# Mutating an antibody Fv against ThiS

The target is ThiS, a sulfur carrier protein from an endosymbiont of Galathealinum brachiosum.

Target sequence: MKIHLNGKEINISIETTLLQLIADQGFAGKRLAAEVNHEIIPKAEHTHYKLKEQDRVEIVHAIGGG

Starting Fv: VH: EVQLVESGGGVVQPGRSLRLSCAASGFTISKFSSHWVRQAPGRGLEWVAVITIANGEKHYVDSVKGRFTISRDNSKNTLYLQMNSLRAEDTAVYFCASLYDDGVIRELYWGQGTLVTVSS VL: DIQMTQSPSSLSASVGDRVTITCRASQSIDDDLNWYQQKPGKAPNLLIFAADELESGVPSRFSGSGSGTEFTLTISSLQPEDFAAYYCLQLDGLPLTFGQGTRLEIK

The site centres on ThiS residues E39 to K52, which include a helical stretch, and extends to K30–A33 and A62–G64. Numbering is sequential along each chain; binder residues are marked VH or VL, and unmarked residues belong to ThiS. All structures and outcomes here are computed predictions, and real binding may differ.

## VH G103→S / VL D92→Y / VL L94→W

Q: What do three larger side chains do to the starting design?

A: Predicted affinity decreases sharply. VL D92 originally forms a salt bridge with K43, VL L94 rests against A44 and H48, and VH G103 grazes R31–A33 and A62. The variant cannot be placed reliably, perhaps through lost charge pairing or crowding.

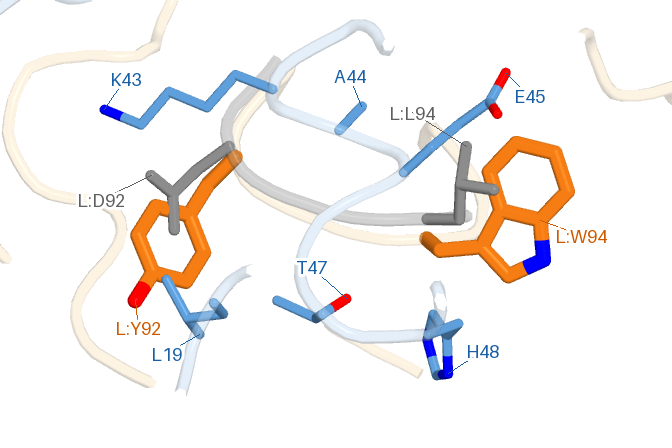
VL L94→W / VL D92→Y near K43, A44 and H48, with old side chains gray, new ones orange and target residues blue. Throughout, dashed lines are the polar contacts of just the one model drawn; the text counts only contacts that most of the models share.

## VH T52→H / VL D32→Y

Q: How do rings fare at these positions?

A: They decrease predicted affinity. In the current lead, VH T52 lies against E45 and VL D32 pairs with K43. The new complex is uncertain, but tyrosine cannot replace that salt bridge.

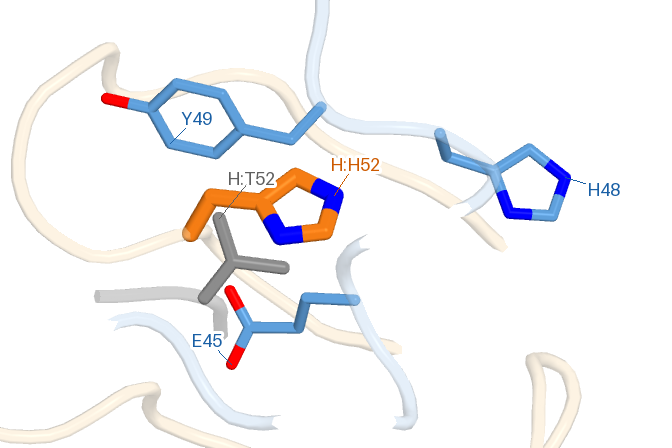
VH T52→H near E45, H48 and Y49.

## VH S33→R / VH L99→Y / VH V104→I

Q: What follows from enlarging these VH residues?

A: A large decrease in predicted affinity. VH S33 and VH L99 sit by P42, while VH V104 touches A62 and hydrogen-bonds to R31 through its backbone. No dependable arrangement emerges, so crowding is only a guess.

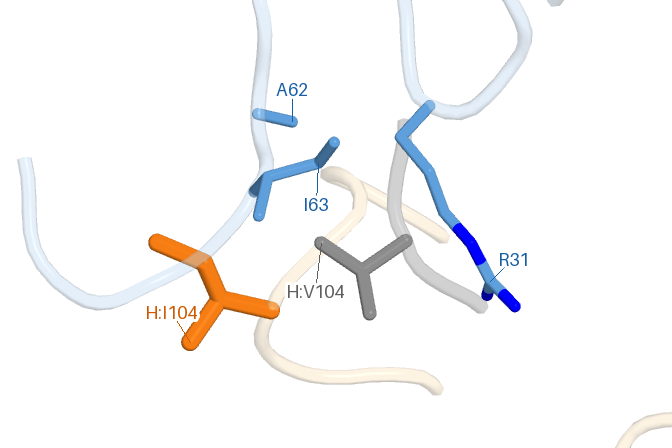
VH V104→I near R31, A62 and I63, with the variant overlaid on the earlier design's pose.

## VH K31→Y / VH A54→I

Q: How does this more hydrophobic pair perform?

A: Predicted affinity decreases. The mutations remove the VH K31 charge that pairs with E39 and enlarge VH A54 where it meets Y49. Either could matter, and the variant's placement is unresolved.

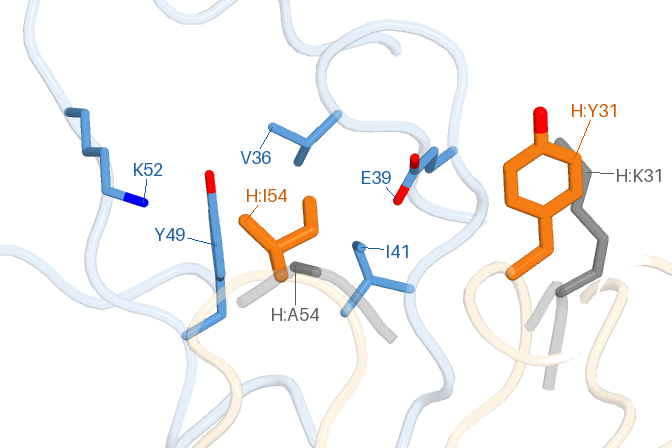
VH A54→I / VH K31→Y near E39, I41 and Y49.

## VH I53→L / VH D101→E

Q: What comes of two conservative mutations?

A: The pair decreases predicted affinity, leaving no trustworthy pose. Both original residues touch P42; VH I53 also hydrogen-bonds to E45 through its backbone, and VH D101 to the backbone of K43. Such bonds can be sensitive to small shifts in geometry.

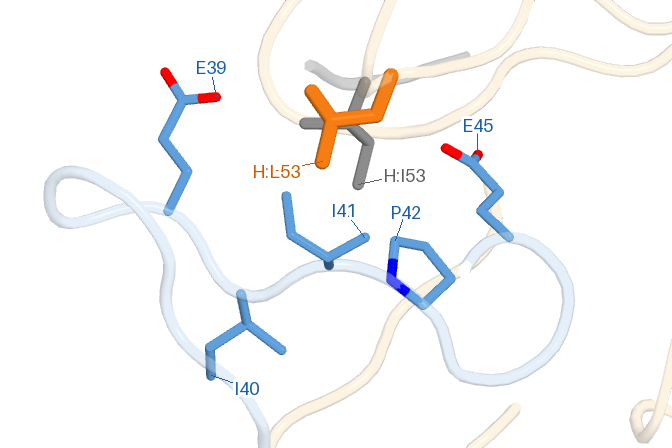
VH I53→L near I40, P42 and E45.

## VH I53→F

Q: What happens with phenylalanine here?

A: Predicted affinity decreases, and the docking becomes uncertain. The rigid ring may fit poorly where isoleucine nestles against P42 and E45.

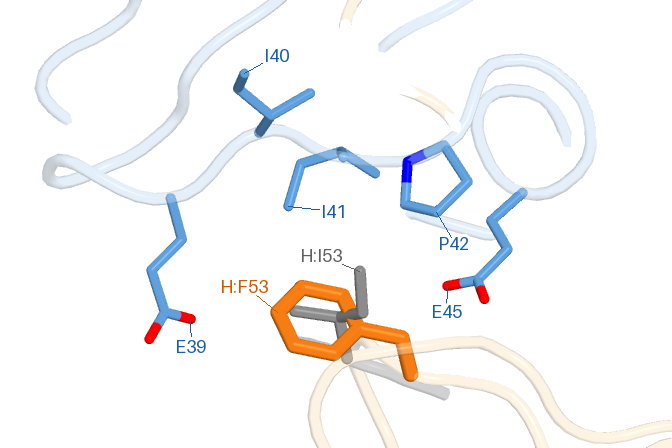
VH I53→F near I41, P42 and E45.

## VH I53→L

Q: And with leucine alone?

A: Predicted affinity is essentially unchanged, and the starting design remains the current lead. Leucine keeps the P42 contact and the backbone bond to E45, though it no longer leans on E45. VH A54 gains a backbone bond to E45, while VH L99 leaves P42. This tolerance suggests that VH D101→E drives the earlier pair's decrease.

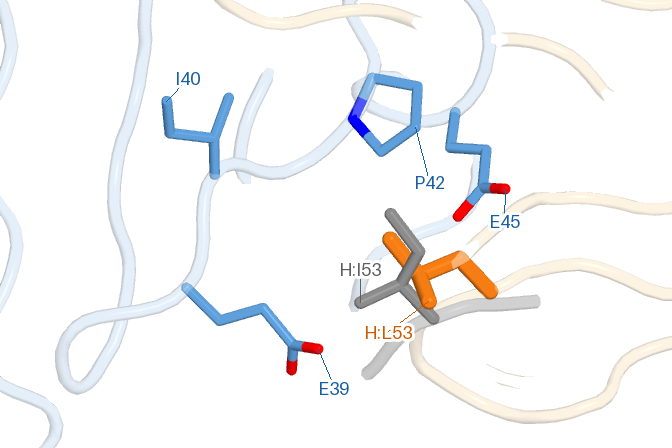
VH I53→L near E39, P42 and E45.

## VH I53→L / VH N55→H / VL G93→D

Q: How does leucine fare with these companions?

A: Predicted affinity increases, and this variant becomes the current lead. The changes seen with leucine alone recur. VH H55 trades asparagine's hydrogen bond to K52 for contact with Y49, a natural partner for its ring. VL D93 brushes T47 and H48 as well as A44, which glycine already skims. Since leucine alone is neutral, one or both companions probably contribute.

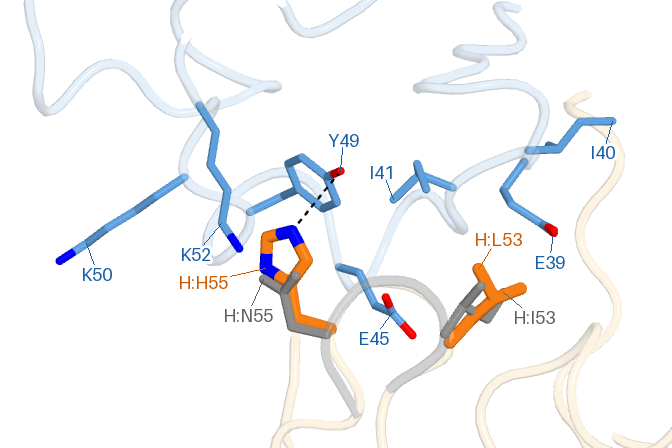
VH I53→L / VH N55→H near E45, Y49 and K52.

## VH D102→G

Q: What does removing this CDR-H3 side chain do?

A: It decreases predicted affinity. Aspartate only grazes A33, and glycine grazes A33 and A62. VH V104 even gains contact with R31, and VH R106 a hydrogen bond to the L32 backbone. Contacts do not explain the decrease; a floppier loop might.

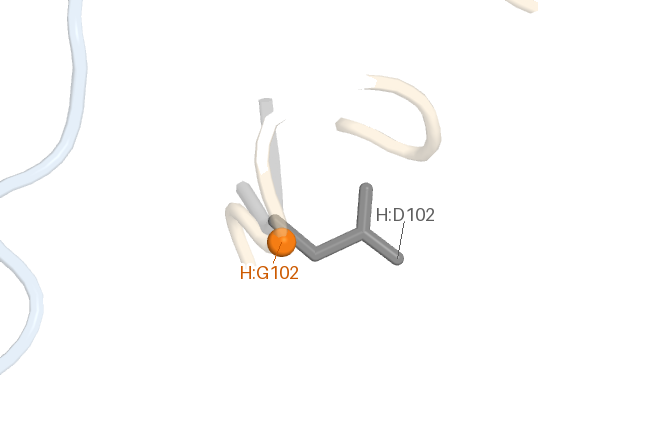
VH D102→G, with no target residue close enough to draw.

## VH T52→Y / VH I105→L / VL L91→F

Q: What about two aromatics and a leucine?

A: Predicted affinity decreases steeply, with no credible docking. In the current lead, VH T52 meets E45, VH I105 meets G66, and VL L91 skims A44. Both variants with a ring at VH 52 fare poorly, hinting at limited room, though neither isolates it.

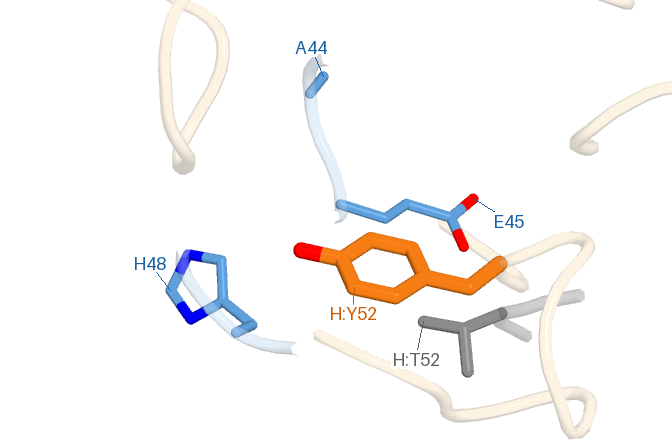
VH T52→Y near A44, E45 and H48.

## VH A54→G / VH R106→K

Q: What is the effect of two smaller residues?

A: They increase predicted affinity, and both are carried forward. VH G54 gives up alanine's contact with Y49 but keeps the backbone bond to E45. VH K106 lies against K43 as arginine does, and VH L99 returns to P42. The loops may settle more closely, but neither mutation can take sole credit.

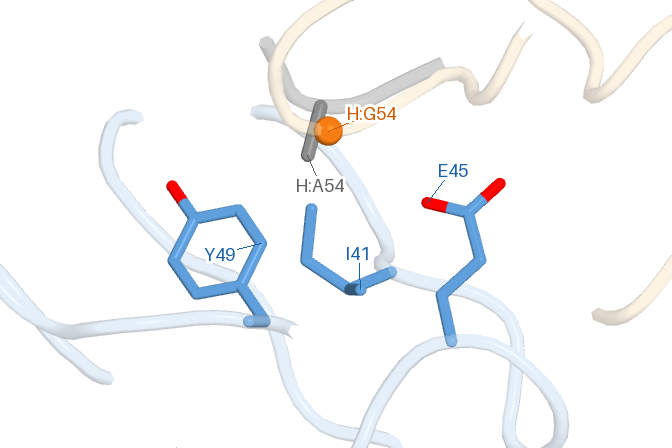
VH A54→G near I41, E45 and Y49.

## VH I105→K

Q: How does a charge here affect the design?

A: Predicted affinity increases, making this variant the current lead. Neither the isoleucine, at this stage, nor the lysine holds a persistent contact with ThiS, so the contacts offer no explanation.

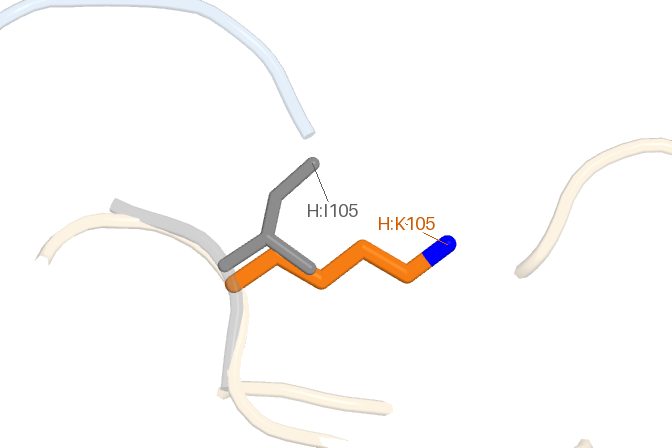
VH I105→K, with no target residue near enough to show.

## VH S33→Y / VL D32→H

Q: What happens when rings replace these small polar residues?

A: There is a large decrease in predicted affinity. In the current lead, VH S33 hydrogen-bonds to E45 and VL D32 pairs with K43. The variant's pose is unreliable; tyrosine may be too big, and histidine lacks the negative charge.

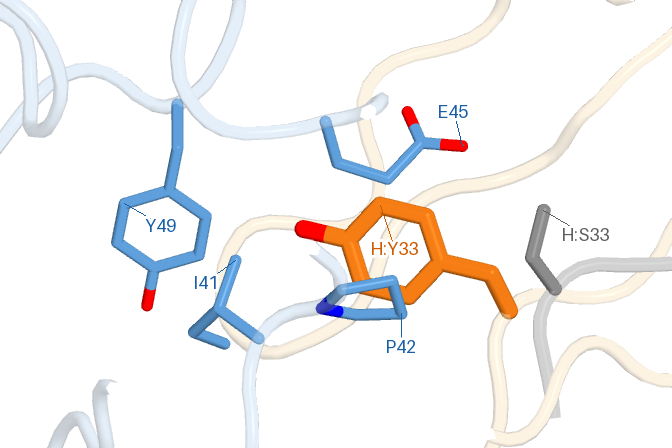
VH S33→Y near P42, E45 and Y49.

## VH G54→P / VH V104→T

Q: How do proline and threonine perform?

A: Predicted affinity decreases greatly. VH P54 touches Y49 but loses glycine's bond to E45, consistent with proline lacking a backbone NH. The more polar VH T104 gives up valine's hydrophobic contact with A62 and merely brushes R31. Either loss could contribute.

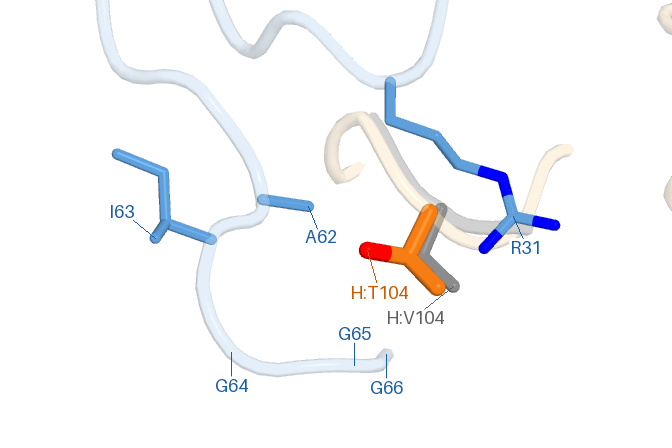
VH V104→T near R31, A62 and I63.

## VH S33→R / VH H59→N / VL D93→N

Q: What results from these polar substitutions?

A: They sharply decrease predicted affinity, and no pose is convincing. In the current lead, VH S33 hydrogen-bonds to E45, VL D93 hydrogen-bonds to T47, and VH H59 skims H48. Arginine could in principle pair with E45, yet every variant enlarging VH S33 fares badly, suggesting tight space without proving it.

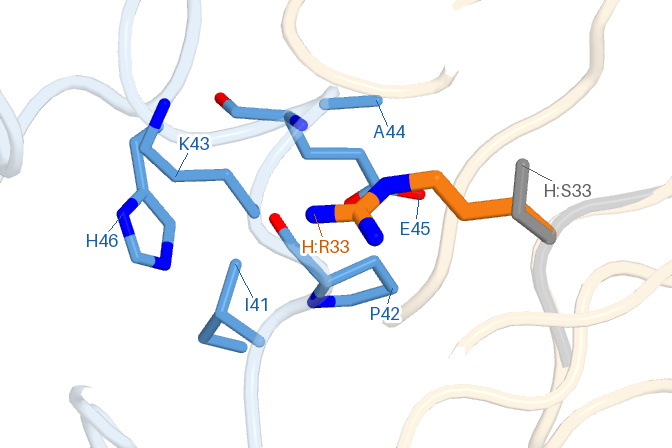
VH S33→R near P42, K43 and E45, with the variant overlaid on the earlier design's pose.

## VH G103→R

Q: What does arginine do in place of this glycine?

A: Predicted affinity decreases by a wide margin. Glycine lightly touches R31–A33 and A62; arginine presses against A33, and VH V104 loses A62. As with the serine-containing variant, a side chain here may disturb the loop's fit.

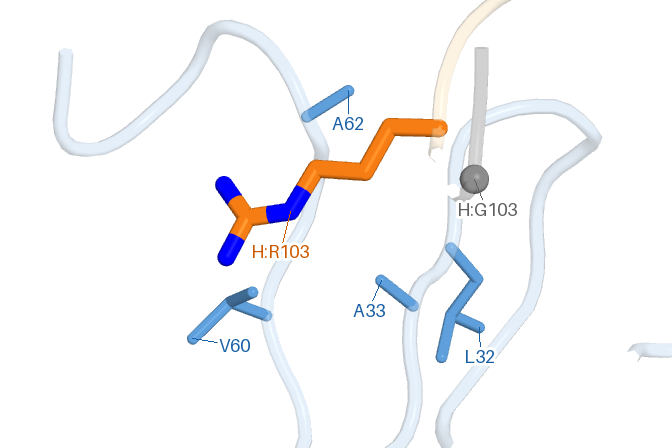
VH G103→R near L32, A33 and A62.

## What ThiS wants from a binder

The best design carries VH I53→L / VH A54→G / VH N55→H / VH I105→K / VH R106→K / VL G93→D. Its predicted affinity is far above the start's, with moderate confidence in the interface.

Final Fv: VH: EVQLVESGGGVVQPGRSLRLSCAASGFTISKFSSHWVRQAPGRGLEWVAVITLGHGEKHYVDSVKGRFTISRDNSKNTLYLQMNSLRAEDTAVYFCASLYDDGVKKELYWGQGTLVTVSS VL: DIQMTQSPSSLSASVGDRVTITCRASQSIDDDLNWYQQKPGKAPNLLIFAADELESGVPSRFSGSGSGTEFTLTISSLQPEDFAAYYCLQLDDLPLTFGQGTRLEIK

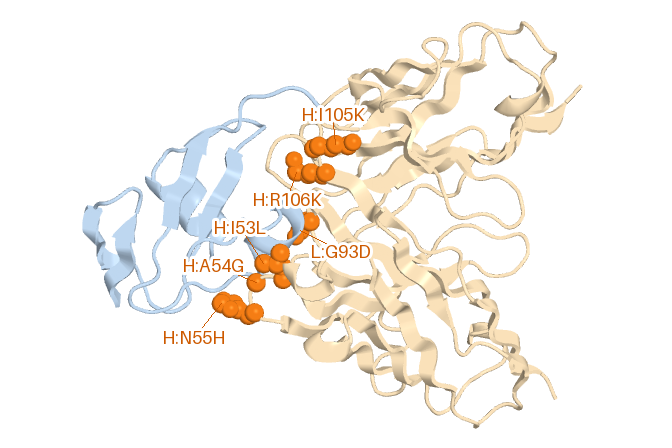
The final complex, with ThiS pale blue, the binder pale orange and side chains that differ from the start as orange spheres.

The predictions favor complementary charges: VL D32 and VL D92 for K43, VL E53 for R31, and VH K31 for E39. Around E45 they favor small residues, with VH S33 and VH T52 alongside backbone bonds from VH L53 and VH G54.

Aliphatic side chains cover the nonpolar spots: VH L53 and VH L99 on P42, VH V104 on A62, and VL L94 on A44. VH D101 bonds to the K43 backbone, VL D93 bonds to T47, and VH H55 meets Y49, K52 and the K50 backbone. Lysine at VH 105 is favored without lasting contact.

Single mutations argue against phenylalanine at VH 53, glycine at VH 102 and arginine at VH 103. Combined mutations caution, less firmly, against bulk at VH 33 or VH 52, proline at VH 54, lengthening VH D101, and removing the acids that face K43.